Client: What surface does this nanobody cover on its target, the ubiquitin-related modifier 1 homolog?

The target sequence is: MSNHLNIIVEFKGGMELLFDNVTKKELSLPVNSGEDGSAPVEWTIKDLINHLKEKHLKERPELFVNDDSIRPGVLILVNDVDWEILGENEYKLADGDKVLFISTLHGG

The starting nanobody is: QLQLVESGGGLVQAGGSLRLSCTASGSYIVMGWFRQGPGKEREFVAYITAKIGSIYYADSVKGRFTISRDNAKNTLYLQMNSLKSEDTAVYYCAAVPQYDDDDFVWGKGTRVTVSS

Folding the sequences together gives this model.
């Protein structure tokens, strides 16, 4: 039985600059294995955003998040589907999900 | 690489309308429009997502501009109504390619001039 979710995150539209120019990254996200509070039972998009902020973001957090929520000018797609139709922050990640973050505040 | 070809720019009087079009040579995830006015930085105007067709507008154009598409022709349209002098800009089609690692791909731009 897997104790991890394996997902792919992608960054485009200048978003990659905040993550040391990484455009695509595979993440192995731990899921609850029984230790007190060591991992969540499941991962939502909100949990993923906070994880990226805390563990992978290299600079300029104000360009990625606003008070621990994604900055309004960032588009999020899960398997090429807009997160808006999937429940936004509340969407529960599935093994193999691809999550794309696109900045739309960048003028070129 | 994905290619984008815009058309439809021109001179129009304030209060008038214009329709821009942009044809893409391949598959995209997101496609839309940005603009750059004289002495200004390029700014977001509108975009549409390929799979669901979700549409997003900048506040400055909401209610006046309408984005639409013809999937058979792989073409995006921007209907611009109630044009104002502040809408004067070079309008750029832009897209995120579906199959490349490339960032946004940009068209050459089409000039829109709104006269009073």
């Amino acid at each position: 039985m897997s104790n991890h979710l394996n997902i792919i995150v992608e960054f485009k539209g200048g978003m990659e600059l905040l993550f040391d120019n990484v455009t695509k990254k595979e993440l192995s996200l731990p899921v609850n294995s029984g230790e007190d509070g060591s991992a969540p039972v499941e991962w939502t998009i909100k949990d993923l955003i906070n994880h990226l902020k805390e563990k992978h973001l290299k600079e300029r957090p104000e360009l990625f998040v606003n008070d621990d929520s994604i900055r309004p000018g960032v588009l999020i797609l899960v398997n090429d589907v807009d997160w808006e139709i999937l429940g936004e922050n509340e969407y529960k990640l599935a093994d193999g999900d691809k999550v794309l973050f696109i900045s739309t505040l960048h003028g070129g | 690489q994905l290619q984008l070809v815009e058309s439809g720019g021109g001179l129009v009087q304030a209060g008038g309308s214009l329709r821009l079009s942009c044809t893409a040579s391949g598959s995209y995830i997101v496609m839309g429009w940005f603009r750059q006015g004289p002495g200004k930085e390029r700014e977001f105007v509108a975009y549409i997502t390929a799979k669901i067709g979700s549409i997003y507008y900048a506040d400055s154009v909401k209610g006046r501009f309408t984005i639409s598409r013809d999937n058979a022709k792989n073409t995006l349209y921007l209907q611009m109504n109630s044009l104002k002098s502040e809408d004067t800009a070079v309008y750029y089609c832009a897209a995120v390619p579906q199959y490349d690692d490339d960032d946004f791909v940009w068209g050459k731009g089409t000039r829109v001039t709104v006269s009073s």

Consultant: It covers a partly hydrophobic face of the target's sheet, plus neighboring loops and helices that carry several acidic side chains. All structures and outcomes here are computed predictions, with no experimental measurement behind them. Numbering runs sequentially along each chain, without an antibody scheme.

Client: What does D103->N do in the binder?

Consultant: It is predicted to be neutral. D103 hydrogen-bonds to the backbone of target G13 but sits near the like-charged target E16. Asparagine keeps that bond and forms one to E16. The apparent relief of repulsion brings no net gain, so the starting design remains the current lead.

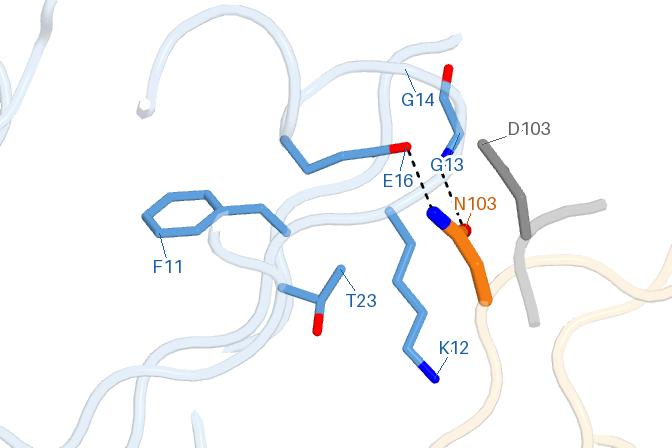
D103->N near target K12, G13 and E16, with the old side chain gray, the new one orange and target residues blue. Here and below, any dashes link polar atoms that lie close in one sampled model; the text counts only contacts that most of the models share.

Client: How about S54->E/Q98->N?

Consultant: That mutant underperforms in silico. Binder S54 hydrogen-bonds to target D82, while Q98 only grazes target D80. Neither replacement can be placed reliably. A glutamate beside D82 would plausibly be repelled, though the two edits cannot be separated.

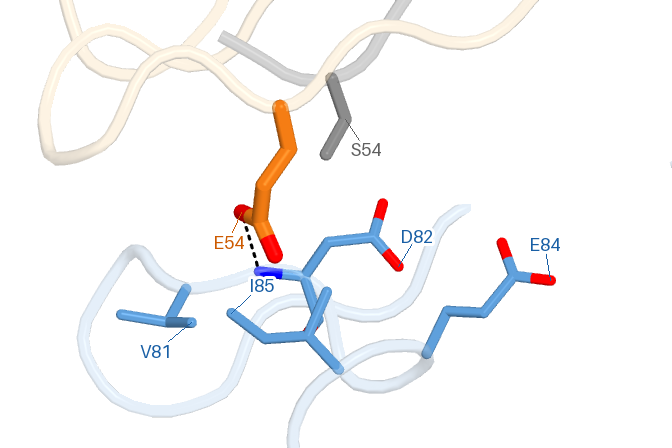
S54->E beside target V81, D82, E84 and I85.

Client: And S54->N alone?

Consultant: The calculation is indifferent to it, so serine stays. Asparagine gives up the hydrogen bond and merely brushes target D82 and E84, suggesting that this particular bond is dispensable.

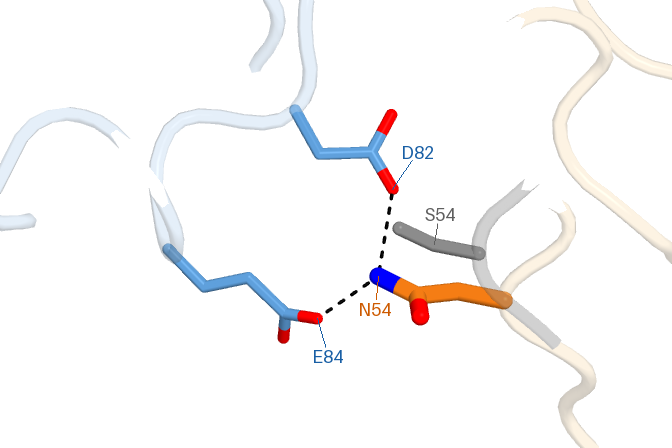
S54->N beside target D82 and E84.

Client: What happens with T49->H/S54->K?

Consultant: It is strongly disfavored by the calculation. Both original side chains hydrogen-bond to target D82, and the mutant's binding geometry is uncertain. Lysine might seem suited to an acidic patch, but two larger residues may not fit there.

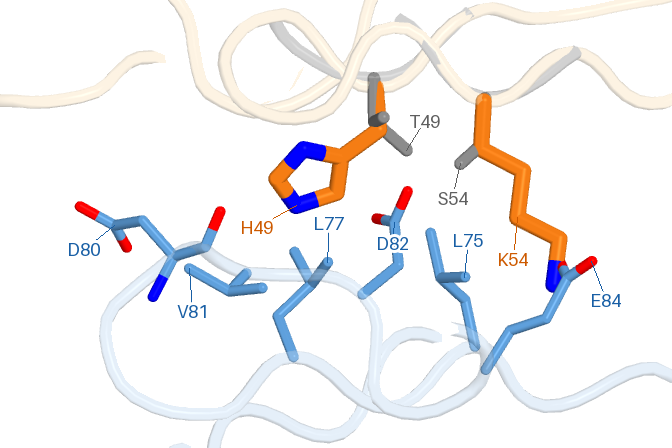
T49->H/S54->K laid onto the earlier design's pose, near target L75, L77, D82 and E84.

Client: What about T49->I?

Consultant: This edit is predicted to be beneficial. Threonine's hydrogen bond to target D82 disappears, but isoleucine still rests against D82 and also reaches target L75 and L77. Covering those leucines probably outweighs both the lost bond and binder Y56's lost contact with L75. This mutant becomes the current lead.

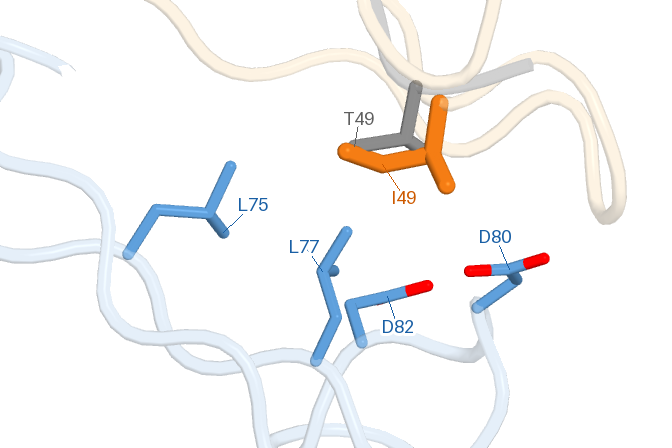
T49->I among target L75, L77, D80 and D82.

Client: On that background, how does I29->W/Y56->N fare?

Consultant: It underperforms badly in silico. In the current lead, I29 lies against target D80, and Y56 both touches and hydrogen-bonds to target D82. The mutant has no dependable placement. Crowding by tryptophan, loss of the tyrosine ring, or both could be responsible.

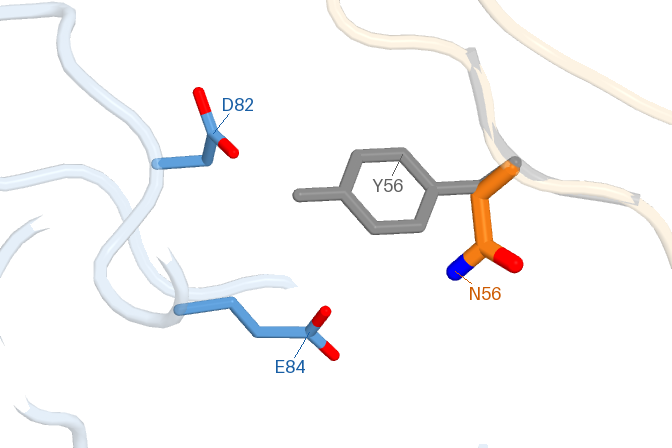
Y56->N laid onto the earlier design's pose, beside target D82 and E84.

Client: And D100->I?

Consultant: The calculation disfavors it. Binder D100 only skims target K12, and isoleucine finds no lasting partner. Binder S54 also loses its bond to target D82, but S54->N suggests that bond is dispensable, so the contacts explain little. Leaving a hydrophobic side chain exposed may be the cost.

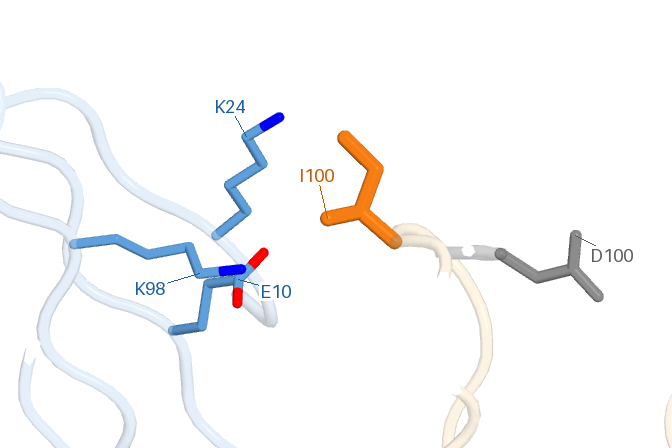
D100->I near target E10, K24 and K98, with the old binder laid onto the new pose.

Client: What does I29->N do?

Consultant: It is predicted to be highly deleterious. Isoleucine leans on target D80, whereas the asparagine mutant cannot be positioned with confidence. The side chains are similar in size, so nonpolar character or branching seems to matter here, even beside an acidic residue.

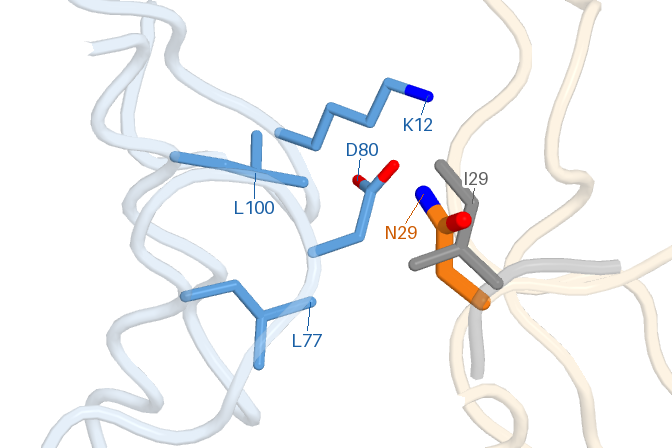
I29->N near target K12, L77, D80 and L100.

Client: How does Y47->W/Y56->R compare?

Consultant: It underperforms the current lead in silico. Tryptophan keeps Y47's contact with target L75 but trades target T104 for I102. Arginine replaces Y56's packing and hydrogen bond with a salt bridge to target D82. Meanwhile, binder I52 leaves target V81, and binder S54 loses its bond to D82. The new pair may disturb its neighbors more than the salt bridge repays.

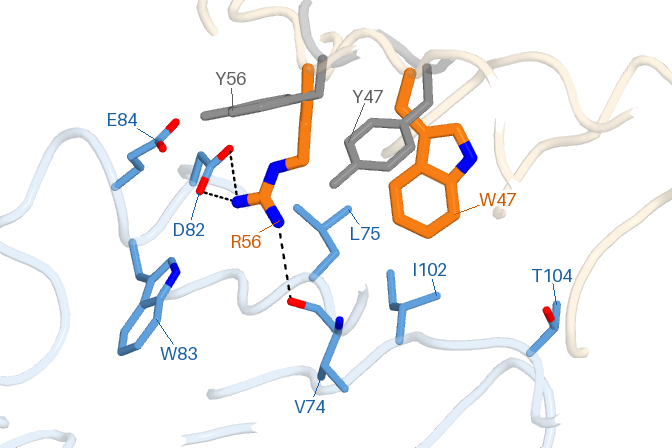
Y47->W/Y56->R with target L75, D82, E84, I102 and T104.

Client: What about D103->I?

Consultant: The calculation strongly disfavors it. D103 rests against target K12 and hydrogen-bonds to the target G13 backbone; where isoleucine would sit is unresolved. Since asparagine keeps that bond and is tolerated, the position probably needs a hydrogen-bonding side chain more than a charge.

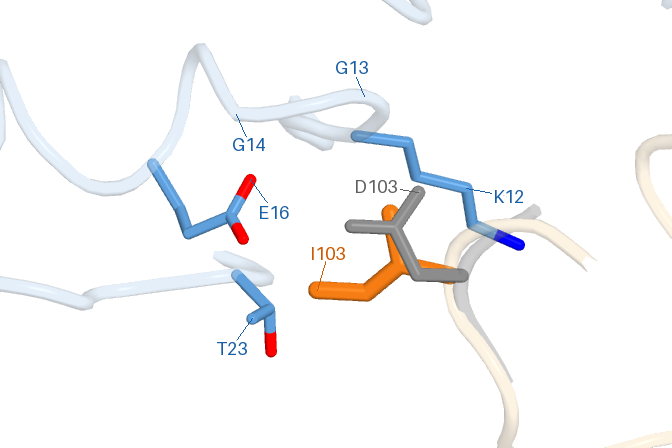
D103->I laid onto the earlier design's pose, near target K12, G13 and E16.

Client: And Y56->N/D101->Y?

Consultant: That pair is predicted to be severely deleterious. It removes the tyrosine that engages target D82, along with an aspartate that hardly reaches target K12. No trustworthy arrangement emerges. Y56->N now appears in two poor mutants, which is suggestive, but neither isolates it.

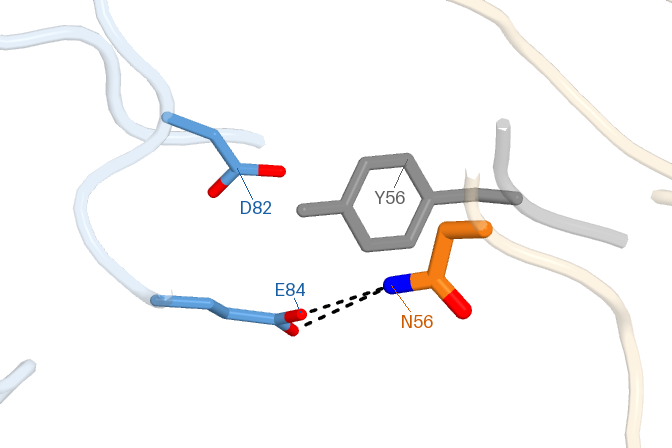
Y56->N beside target D82 and E84.

Client: What is the effect of F104->G?

Consultant: The mutant greatly underperforms the current lead in silico. Binder F104 lays its ring over target G13, in a loop, and target I102, in a strand. Glycine has no side chain to offer them, and the mutant's position on the target is uncertain. Removing the ring probably leaves that nonpolar patch uncovered and may also loosen the binder's loop.

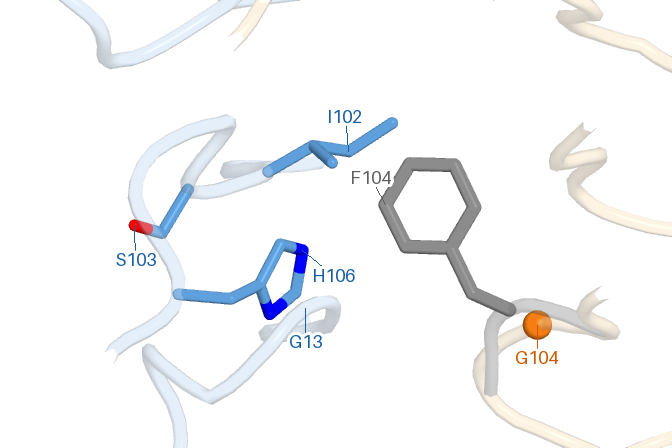
F104->G laid onto the earlier design's pose, near target G13, I102, S103 and H106.

Client: What does Y56->T do by itself?

Consultant: It is disfavored by the calculation. Threonine makes no persistent target contact, so tyrosine's packing and hydrogen bond with target D82 vanish, as does binder S54's bond to it. A hydroxyl alone is apparently insufficient without the ring's reach.

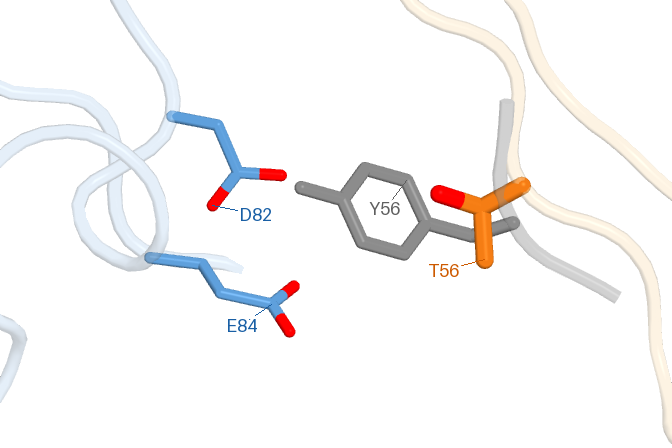
Y56->T beside target D82 and E84.

Client: How about I29->R/F104->L?

Consultant: This mutant underperforms by a wide margin in silico. Binder I29 contacts target D80, and F104 lies over target G13 and I102. Arginine could in principle pair with D80, but the modelled complex is too uncertain to show that or to divide the blame.

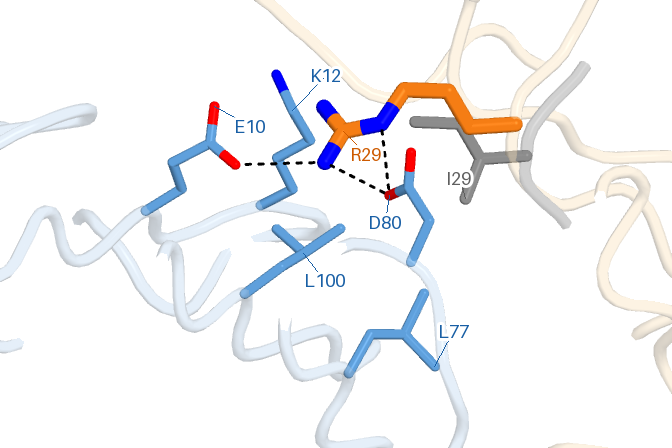
I29->R near target E10, K12, L77, D80 and L100.

Client: What happens with V96->I?

Consultant: It is favored by the calculation and joins T49->I in the current lead. Valine touches target K12; isoleucine keeps that contact and extends to target I102. The extra carbon probably fills a small hydrophobic gap while preserving valine's branched shape.

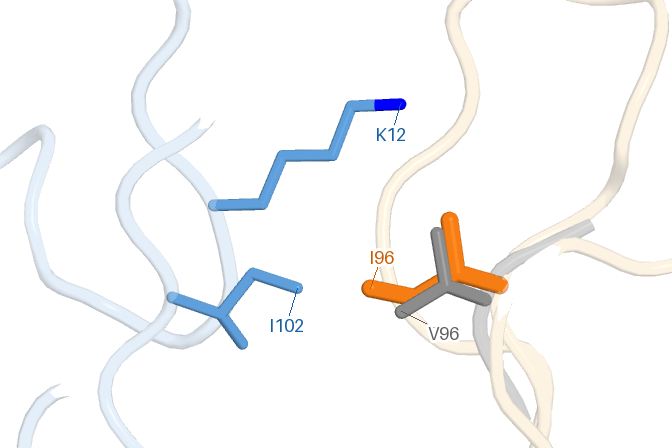
V96->I beside target K12 and I102.

Client: And F104->L alone?

Consultant: It is predicted to be strongly deleterious. Leucine retains the contact with target G13 but no longer reaches target I102. Elsewhere, binder Y47 loses target T104 while binder V30 gains target L75, hinting at a shifted interface. Hydrophobicity seems insufficient without phenylalanine's broad, flat ring.

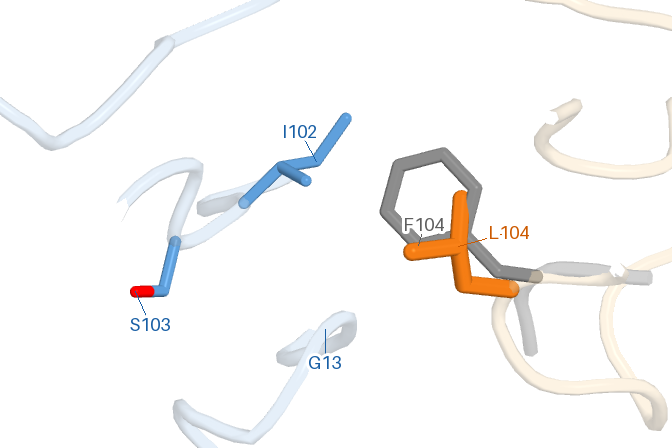
F104->L beside target G13, I102 and S103.

Client: What does K51->P do?

Consultant: It is heavily disfavored by the calculation. Lysine hydrogen-bonds to the backbone of target N79 and lies along target D80 and V81, while proline holds no stable contact. Binder I52 also loses V81, and binder Q98 loses a hydrogen bond to D80. Proline may reshape the loop as well as remove the long side chain.

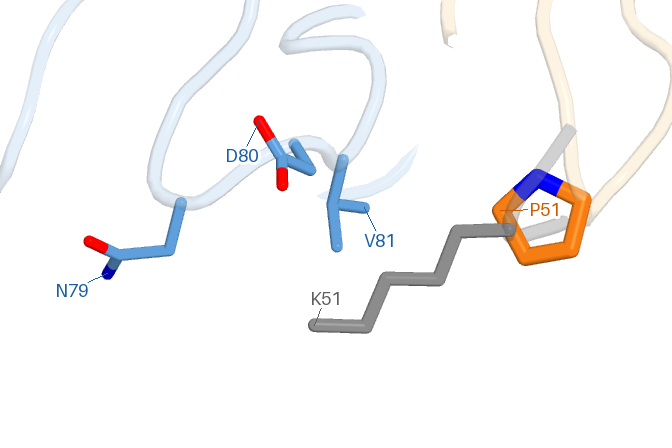
K51->P beside target N79, D80 and V81.

Client: How does Y47->F/D100->S fare?

Consultant: It outperforms the current lead in silico, and both edits are kept. Phenylalanine retains Y47's contact with target T104 but loses target L75, while serine, like D100, only grazes target K12. These contacts do not explain the gain, and neither edit can take the credit alone.

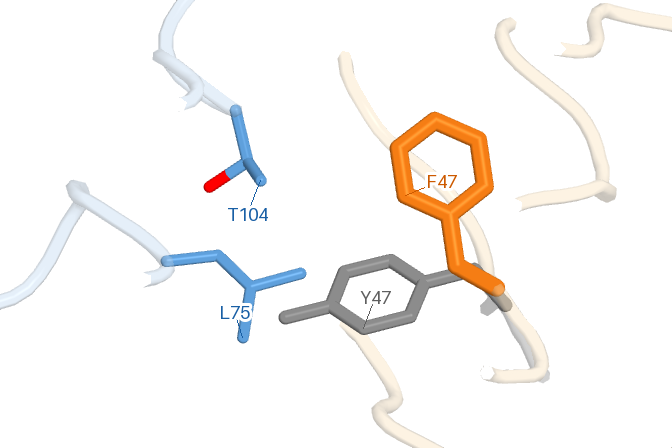
Y47->F beside target L75 and T104.

Client: Which design comes out best overall?

Consultant: The one carrying Y47->F/T49->I/V96->I/D100->S. It far outperforms the start in silico, with a moderately confident predicted interface.

Its sequence is: QLQLVESGGGLVQAGGSLRLSCTASGSYIVMGWFRQGPGKEREFVAFIIAKIGSIYYADSVKGRFTISRDNAKNTLYLQMNSLKSEDTAVYYCAAIPQYSDDDFVWGKGTRVTVSS

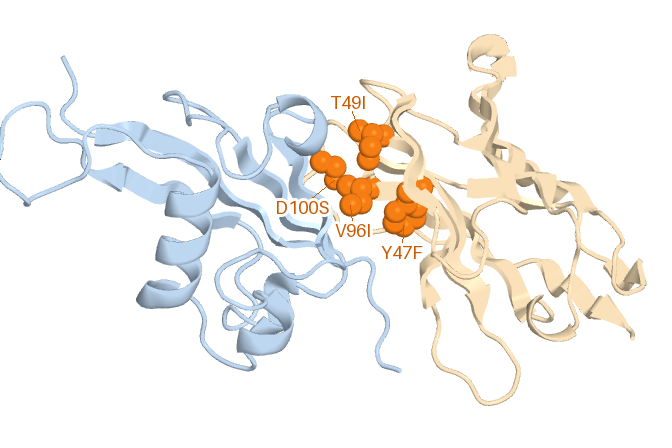
The whole final complex, with the target pale blue, the binder pale orange and side chains differing from the start as orange spheres.

Client: So what does this target want from a binder?

Consultant: The predictions favor fitted hydrophobic side chains over the sheet: binder I49 on target L77, I96 on target K12 and I102, and F104's ring on target G13 and I102. Binder F47 covers target T104, though it is favored only as tested with S100.

Around the acidic stretch, they favor nonpolar I29 against target D80, long K51 reaching the target N79 backbone, and aromatic, hydrogen-bonding Y56 at target D82. Modest polar residues suit binder positions 54 and 103, with the latter bonding to the target G13 backbone.

They argue against shrinking binder Y56 or F104, or placing proline at 51, asparagine at 29, or isoleucine at 100 or 103. Long charged residues at 54 and 56 also look unpromising, although that evidence comes only from paired edits.